Side-chain substitutions in a minibinder against a DJ-1/PfpI domain protein

The site on this DJ-1/PfpI domain-containing protein from Eubacteriales poses a problem of mixed chemistry. A helix offers small and branched nonpolar side chains, while the loops and strand beside it present acids, bases and polar backbone. A binder has to cover the nonpolar surface and also make up for the water it displaces from the polar groups. All structures and binding effects described here are predicted by computation, and none has been measured at the bench.

Target sequence: MVYIFHVDGYEDTEMIAPLDMLTRAGIPVTRVGVTGKTITSKMGMTIEADILPEQLDLSDCEMIFLPGGPGTKNYYDKPVIDKAIAYCVAHDCYIAAICAAPSVLAAKGVLEGKNAVCHFSVNDKMAGATVRDELVCVDGKIITGCGAAASIELGLTMVELLRGKEAADRVRHGIGYHG

The starting binder has 63 residues, arranged as an N-terminal loop followed by two helices.

Starting sequence: SRFYGAPPAELTPDERREGRHERLLMYLRVVLYAELRAAGLSEADIRRIVAAVVGRVRRRLDQ

Modelled complex:
């Protein structure tokens, strides 16, 4: 199970493209409504979350994912985020974040001694990380994407890490990716 | 483009032990950040305290 955390103001492409890649691979996804049951994206679209934070059970967790966007500030003071991160570190689950959301990981001590990428607007908020200039960075169980342009590549990287290269190549072919 | 910092799948016993120690230190850091923030400490105090505690545990693990 991959848990995608949703806050009001999340970046649409950064949430949807990884979700689409994971869904094509048959990887189960649960959407957690951090700011409520109805979530409004950066683009003004609304979705219904699958669960609220009090319903979260990580016993089947393979990965948590934090989409970026102007709503990234809504992750900082949410106990569910701290609990999910601590669980993933203790159980060796993947932790993924994109755009501004890697700065949330840095603020919580996750990126100490790690290579990571982020949106350029948070380059100064990447405490403990070596900030790279790639679309996607994988360092152990920590996966980061630089922004909306990295969203498909991040999703394909998630599929590869969770189900292997052959599964990722099938998804890559199925979406019409040339390369 | 992608960057991979992960080591090969085949690790020495020493590399596996160091990997377990690094995961333990990461867990300690993350939990301390969460507890000290909940206690109302400043970000600067949290960083200082966490670095000190993690550093002491790391030195013990290296003995």

Each round modifies the baseline, meaning the best design so far, and is compared with it.

Round 1. The substitution is R29->M in the binder's first helix, where the arginine lies against target G109 and E112 and hydrogen-bonds to the G109 backbone. Predicted affinity decreases sharply, and the starting design remains the baseline. The variant cannot be placed reliably on the target. Methionine is long and flexible but has neither a charge nor a hydrogen-bond donor, so the polar end of arginine probably matters beside this loop.

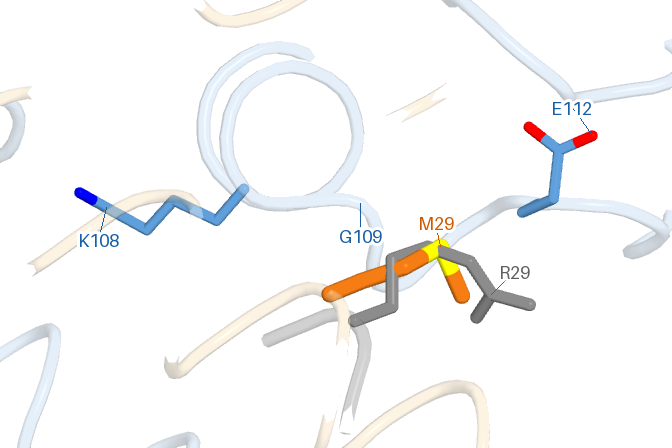
R29->M near target K108, G109 and E112, with the old side chain in gray, the new one in orange and target residues in blue. Each close-up shows one of several predicted models, with close polar atoms joined by dashes; the discussion ignores those that don't recur across predictions.

Round 2. Y4->Q and V30->Q go in together. In the binder's N-terminal loop, Y4 rests on target V138, while V30 in the first helix meets target I85, A86 and V110. The pair ranks far worse and is dropped. No dependable binding geometry emerges. Both substitutions bring a polar amide to nonpolar partners, a plausible cost that cannot be assigned to either one alone.

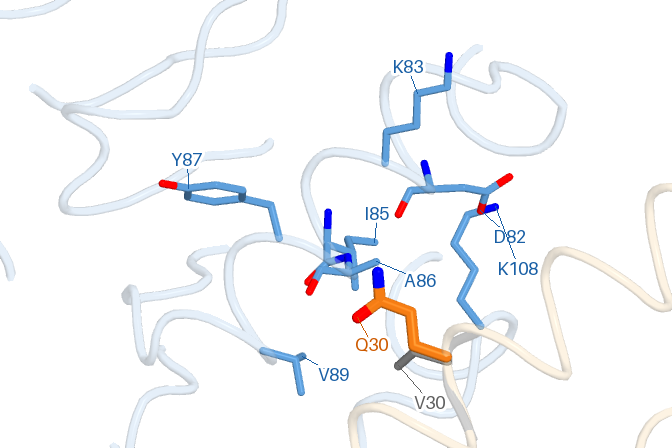
V30->Q, overlaid on the earlier design's pose, with target D82, K83, I85, A86, Y87, V89 and K108.

Round 3. This round combines F3->D with R29->K. Binder F3 touches target N115, R132, E134 and C137, and its backbone pairs with that of V136 and V138; R29 sits against target G109 and E112. A large decrease in predicted affinity follows, so the baseline stands. The new contacts are too uncertain to read. Aspartate may be unwelcome near E134, and lysine keeps arginine's charge without its flat guanidinium group, so either change could be responsible.

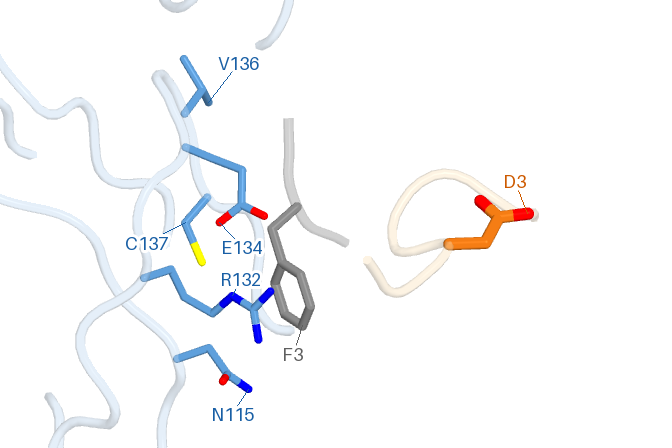
F3->D, overlaid on the earlier design's pose, with target N115, R132, E134, V136 and C137.

Round 4. Y27->M replaces a first-helix tyrosine that covers A86, V89 and A90 on the target helix. The variant ranks worse, and tyrosine stays. The model settles on no trustworthy placement. A broad, rigid ring likely covers these small side chains more effectively than a flexible thioether does, even though methionine is also hydrophobic.

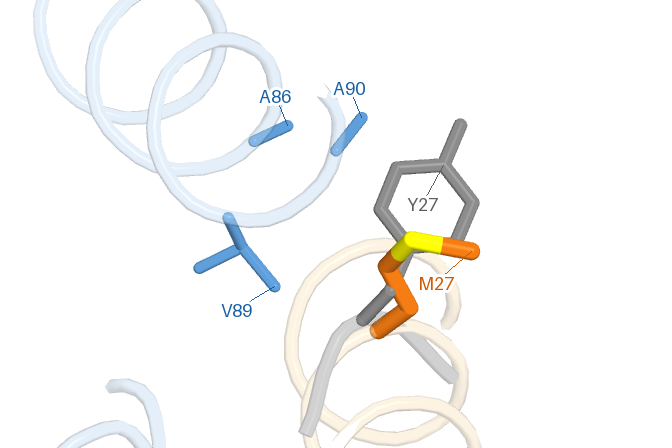
Y27->M beside target A86, V89 and A90.

Round 5. With M26->R, a charge enters a first-helix position that contacts the target's nonpolar V89, V110 and I142. Predicted affinity increases, and this design becomes the baseline. R26 still touches V89, now lies along K114, and hydrogen-bonds to the backbone of V110 and E112. Its hydrocarbon stem probably preserves some packing while its tip satisfies loop carbonyls, apparently outweighing the nearby positive charge of K114. The binder also shifts: Y4 meets target A86, P8 meets A90, and R23 bonds to the A90 backbone. Meanwhile binder S1 loses its backbone pairing with L135 and V136, and R2 stops packing against E153.

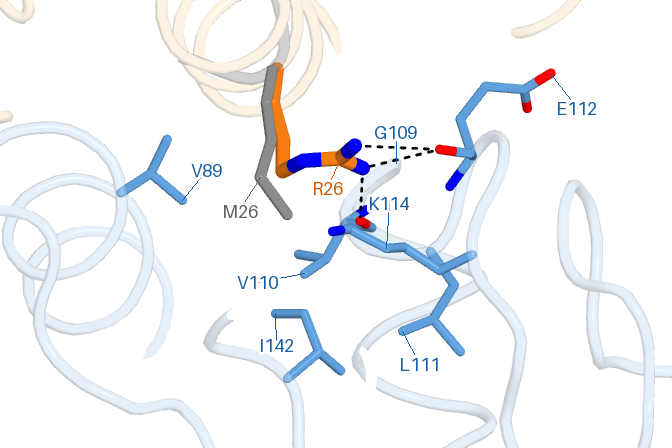
M26->R among target V89, G109, V110, L111, E112, K114 and I142.

Round 6. G19->A adds a methyl group at a first-helix position with no persistent target contact. The design ranks better, so A19 joins R26 in the baseline. Alanine makes no lasting contact either, and the binder moves again, giving up the contacts of Y4 with target A86 and P8 with A90. The contacts do not explain the gain, although alanine may stabilize the helix relative to the more flexible glycine.

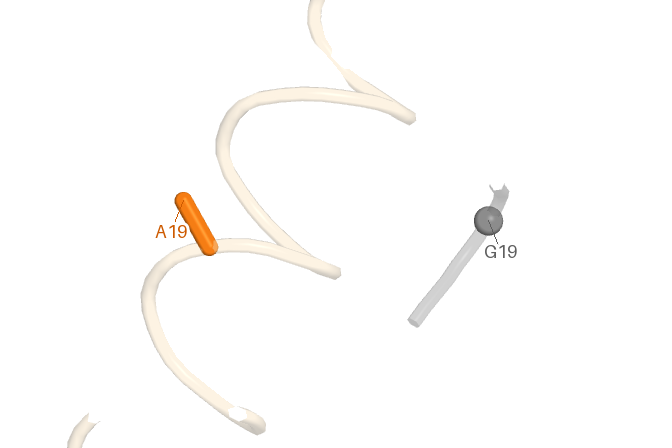
G19->A, with the old binder overlaid on the new pose and no target residue close enough to draw.

Round 7. R29->E reverses the charge of the binder residue lying against target G109 and E112. Predicted affinity decreases steeply, and arginine is retained. No credible complex is obtained. Repulsion from E112 is a reasonable suspect, but neutral methionine also fares badly in round 1, which suggests that losing arginine is costly in itself.

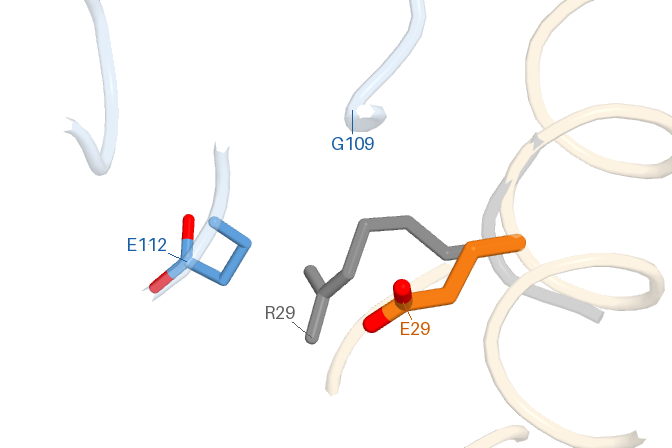
R29->E next to target G109 and E112.

Round 8. The substitutions are F3->N and R29->H. Binder F3 still contacts target N115, R132, E134 and C137 and pairs with the backbone of V136 and V138, while R29 meets G109 and E112. This variant ranks far worse and is set aside. Its position on the target is unresolved. Asparagine gives up the aromatic surface, and histidine is shorter than arginine and mostly neutral; both could contribute.

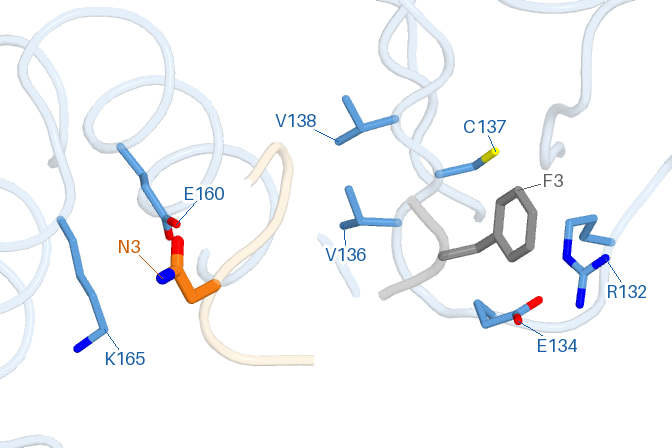
F3->N, overlaid on the earlier design's pose, with target R132, E134, V136, C137, V138, E160 and K165.

Round 9. A6->K in the binder's N-terminal loop accompanies V53->A in its second helix. Neither original residue holds a stable contact with the target. Predicted affinity increases, and both substitutions are carried forward. The new side chains also stay off the target, but binder S1 now touches K114 and uses its backbone to hydrogen-bond with D139 and the backbone of G113. A rearranged N-terminal loop may account for the gain, though neither substitution can be credited separately.

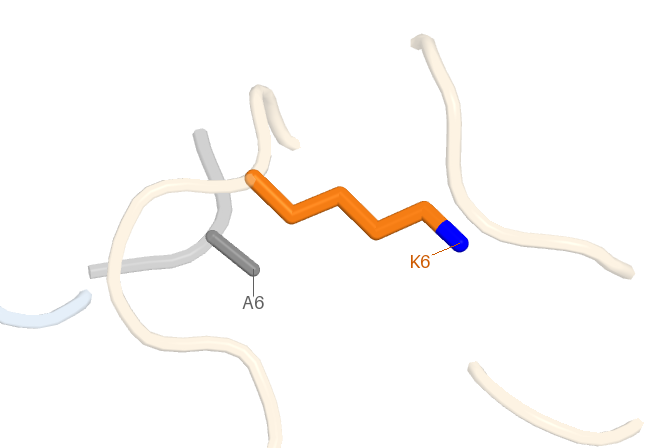
A6->K, with no target residue within drawing distance.

Round 10. D14->E lengthens an acidic first-helix side chain that has no regular partner on the target. The ranking is essentially unchanged, and the baseline keeps D14. Glutamate finds no partner either, consistent with a conservative change outside the interface.

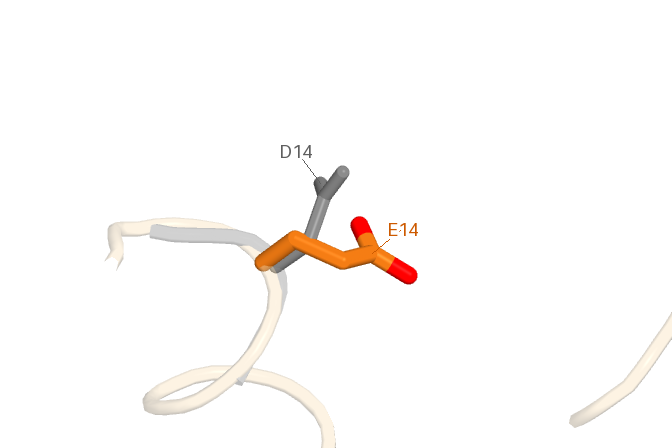
D14->E, with no target residue near enough to show.

Round 11. R23->N is paired with R29->H. In the binder's first helix, R23 contacts target V89, forms a salt bridge with D92 and hydrogen-bonds to the A90 backbone; R29 lies on G109 and E112. The result is a large decrease in predicted affinity, and neither is kept. N23 has no sustained contact, and H29 retains G109 but not E112. Binder S1 also loses the contacts gained in round 9, while R2 picks up a salt bridge to target E134 and backbone pairing with V136. The shorter side chains seem unable to engage the target's acids, though their separate costs are unknown.

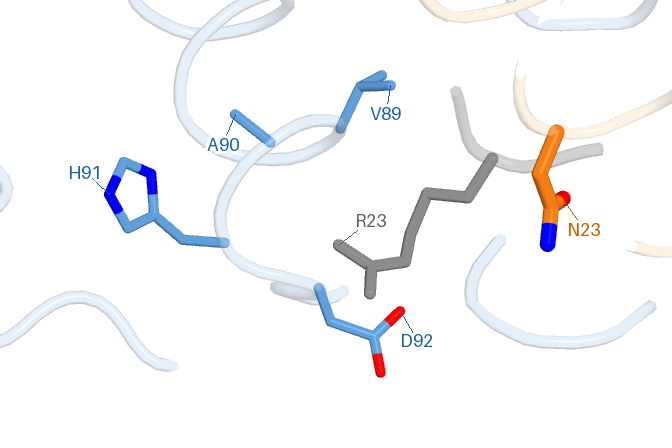
R23->N beside target V89, A90, H91 and D92.

Round 12. Y4->N and V30->I are tested together. In the current baseline, Y4 lies against target N115, C137 and D139 and hydrogen-bonds to E134, much of the surface that F3 occupies earlier. V30 still meets target I85, A86 and V110. The combination ranks far worse and is discarded. Without a reliable bound arrangement, the cause is uncertain: asparagine may leave the tyrosine's patch uncovered, or isoleucine's extra carbon may crowd a close fit.

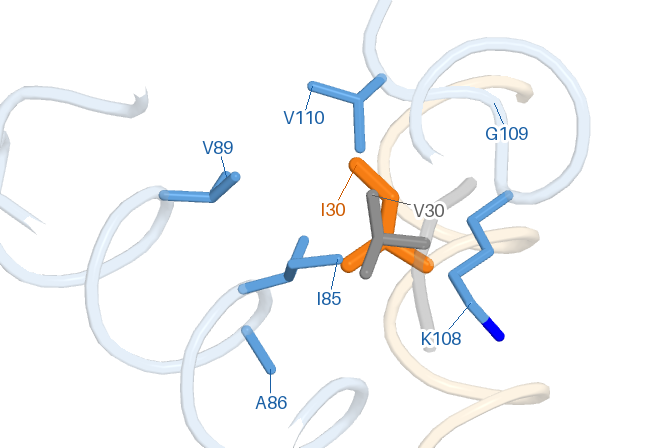
V30->I among target I85, A86, V89, K108, G109 and V110.

Round 13. Near the end of the binder's second helix, D62->E alters a residue with no consistent target contact. Predicted affinity holds about level, leaving the baseline as it is. E62 also stays clear of the target and carries the same charge, which presumably explains the indifference.

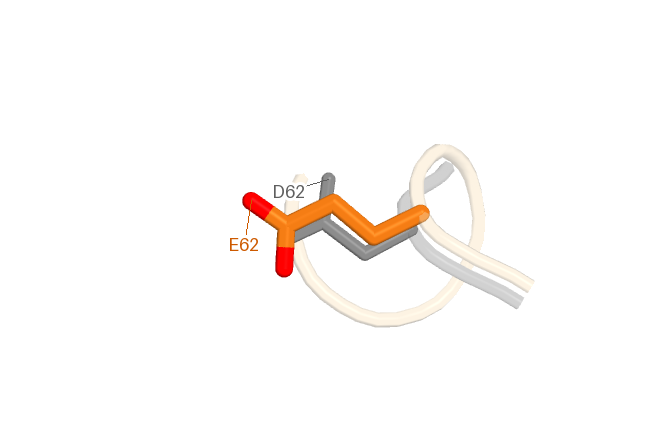
D62->E, with no target residue in drawing range.

Round 14. Q63->R puts a positive side chain on the binder's C-terminal residue, which does not steadily engage the target. The variant ranks about the same and is not adopted. R63 gains no stable contact, suggesting that an added arginine offers little without a partner in reach.

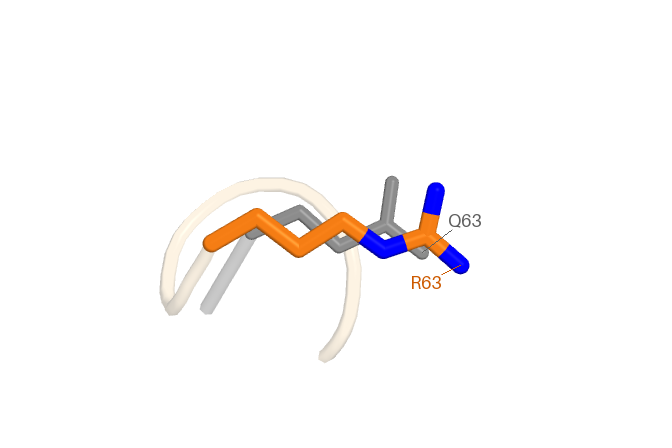
Q63->R, with no target residue close enough to appear.

Round 15. I49->A and G55->A both fall in the binder's second helix, where neither residue maintains contact with the target. There is no appreciable change in predicted affinity, and the baseline stays. Both alanines remain outside the interface. The substitutions may each be harmless, or a loss of internal packing may offset a gain in helix stability.

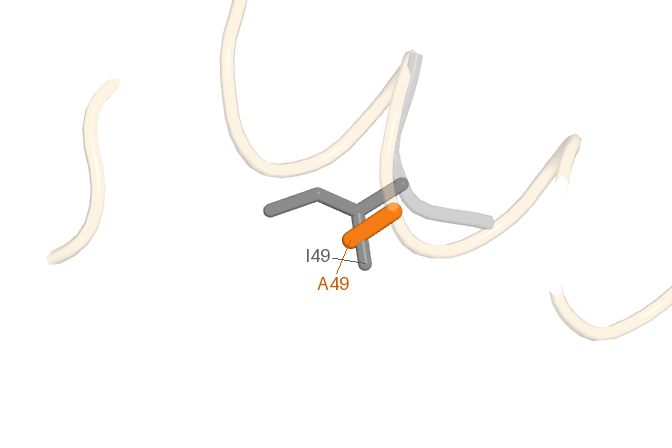
I49->A, with no target residue near enough to draw.

Round 16. R26->A and A34->Y shrink one first-helix side chain and enlarge another. R26 touches target V89 and K114 and bonds to the backbone of V110 and E112, while A34 rests against target D82. The design ranks far worse, so both are rejected. A26 only grazes V89, Y34 finds no partner beyond D82, and binder R23 loses its bond to the A90 backbone. Losing the R26 hydrogen bonds is a likely cause, in line with round 5, but a cost from the tyrosine cannot be excluded.

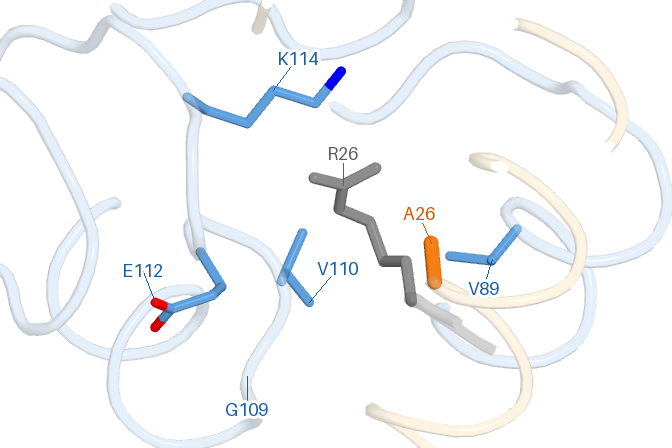
R26->A with target V89, G109, V110, E112 and K114.

Round 17. S1->G comes with R37->K. Binder S1 contacts target K114 and hydrogen-bonds to G113 and D139; R37, in the first helix, bonds to the target's A107 backbone near the like-charged K108. Predicted affinity is roughly unchanged, and the baseline is kept. The G1 backbone now bonds to target E153, and K37 touches Y76 and bonds to its backbone, still close to K108. Binder R2 gains backbone pairing with V138, and F3 meets V138 and L161. The new contacts appear to compensate for those lost.

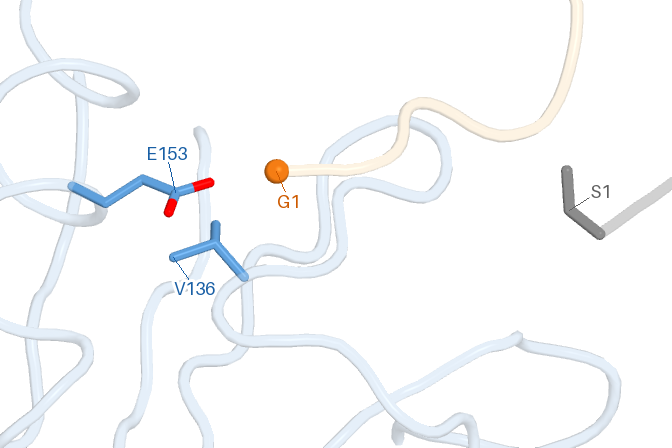
S1->G, with the old binder overlaid on the new pose, near target V136 and E153.

Round 18. G55->A is made alone, at a second-helix position lacking any lasting target contact. It ranks about level with the baseline and is not carried forward. A55 remains uninvolved with the target. Read with round 15, this suggests that I49->A also matters little, and that the benefit of alanine in round 6 does not extend to every helical glycine.

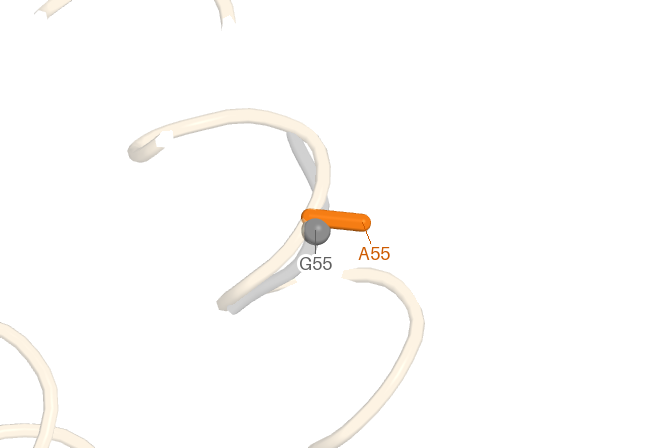
G55->A, with no target residue close enough to show.

The best design overall is the baseline from round 9, carrying A6->K, G19->A, M26->R and V53->A. It ranks far better than the start, and its interface is predicted with confidence.

Final sequence: SRFYGKPPAELTPDERREARHERLLRYLRVVLYAELRAAGLSEADIRRIVAAAVGRVRRRLDQ

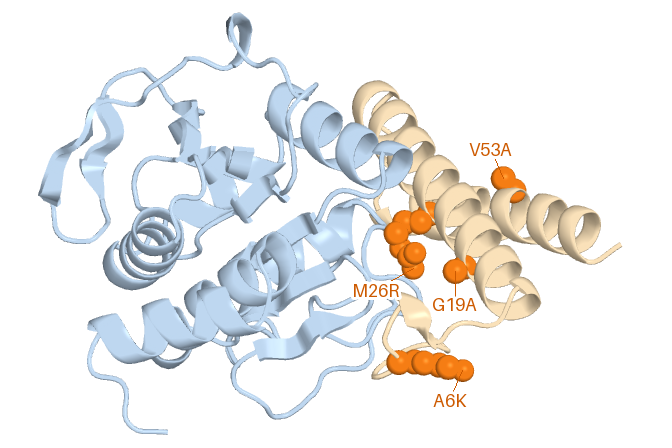
The whole final complex, with the target in pale blue, the binder in pale orange and side chains that differ from the start as orange spheres.

The predictions favor a binder helix with a nonpolar center and long basic side chains around it. Binder Y27 and V30 cover the patch formed by target I85, A86, V89, A90 and V110. An aromatic ring is preferred to methionine at 27, and valine is the safest choice at 30, although its replacements are tested only in pairs. Binder Y33, A34 and R37 extend this face toward target A107, K108, G109 and D82.

Arginine is favored at binder position 26, where it reaches the backbone of target V110 and E112, and at 29, against G109 and E112; single substitutions support both. Paired substitutions give weaker support for R23 opposite target D92 and for an aromatic residue in the N-terminal loop, finally Y4, near target N115 and C137. That loop can adopt more than one arrangement, and changes outside the interface can help, as A19 does, though most of those tried leave predicted affinity unchanged. The predictions argue against shortening, neutralizing or reversing the charge of the arginines at 23, 26 and 29, and against placing small polar side chains where rings or valine cover the target.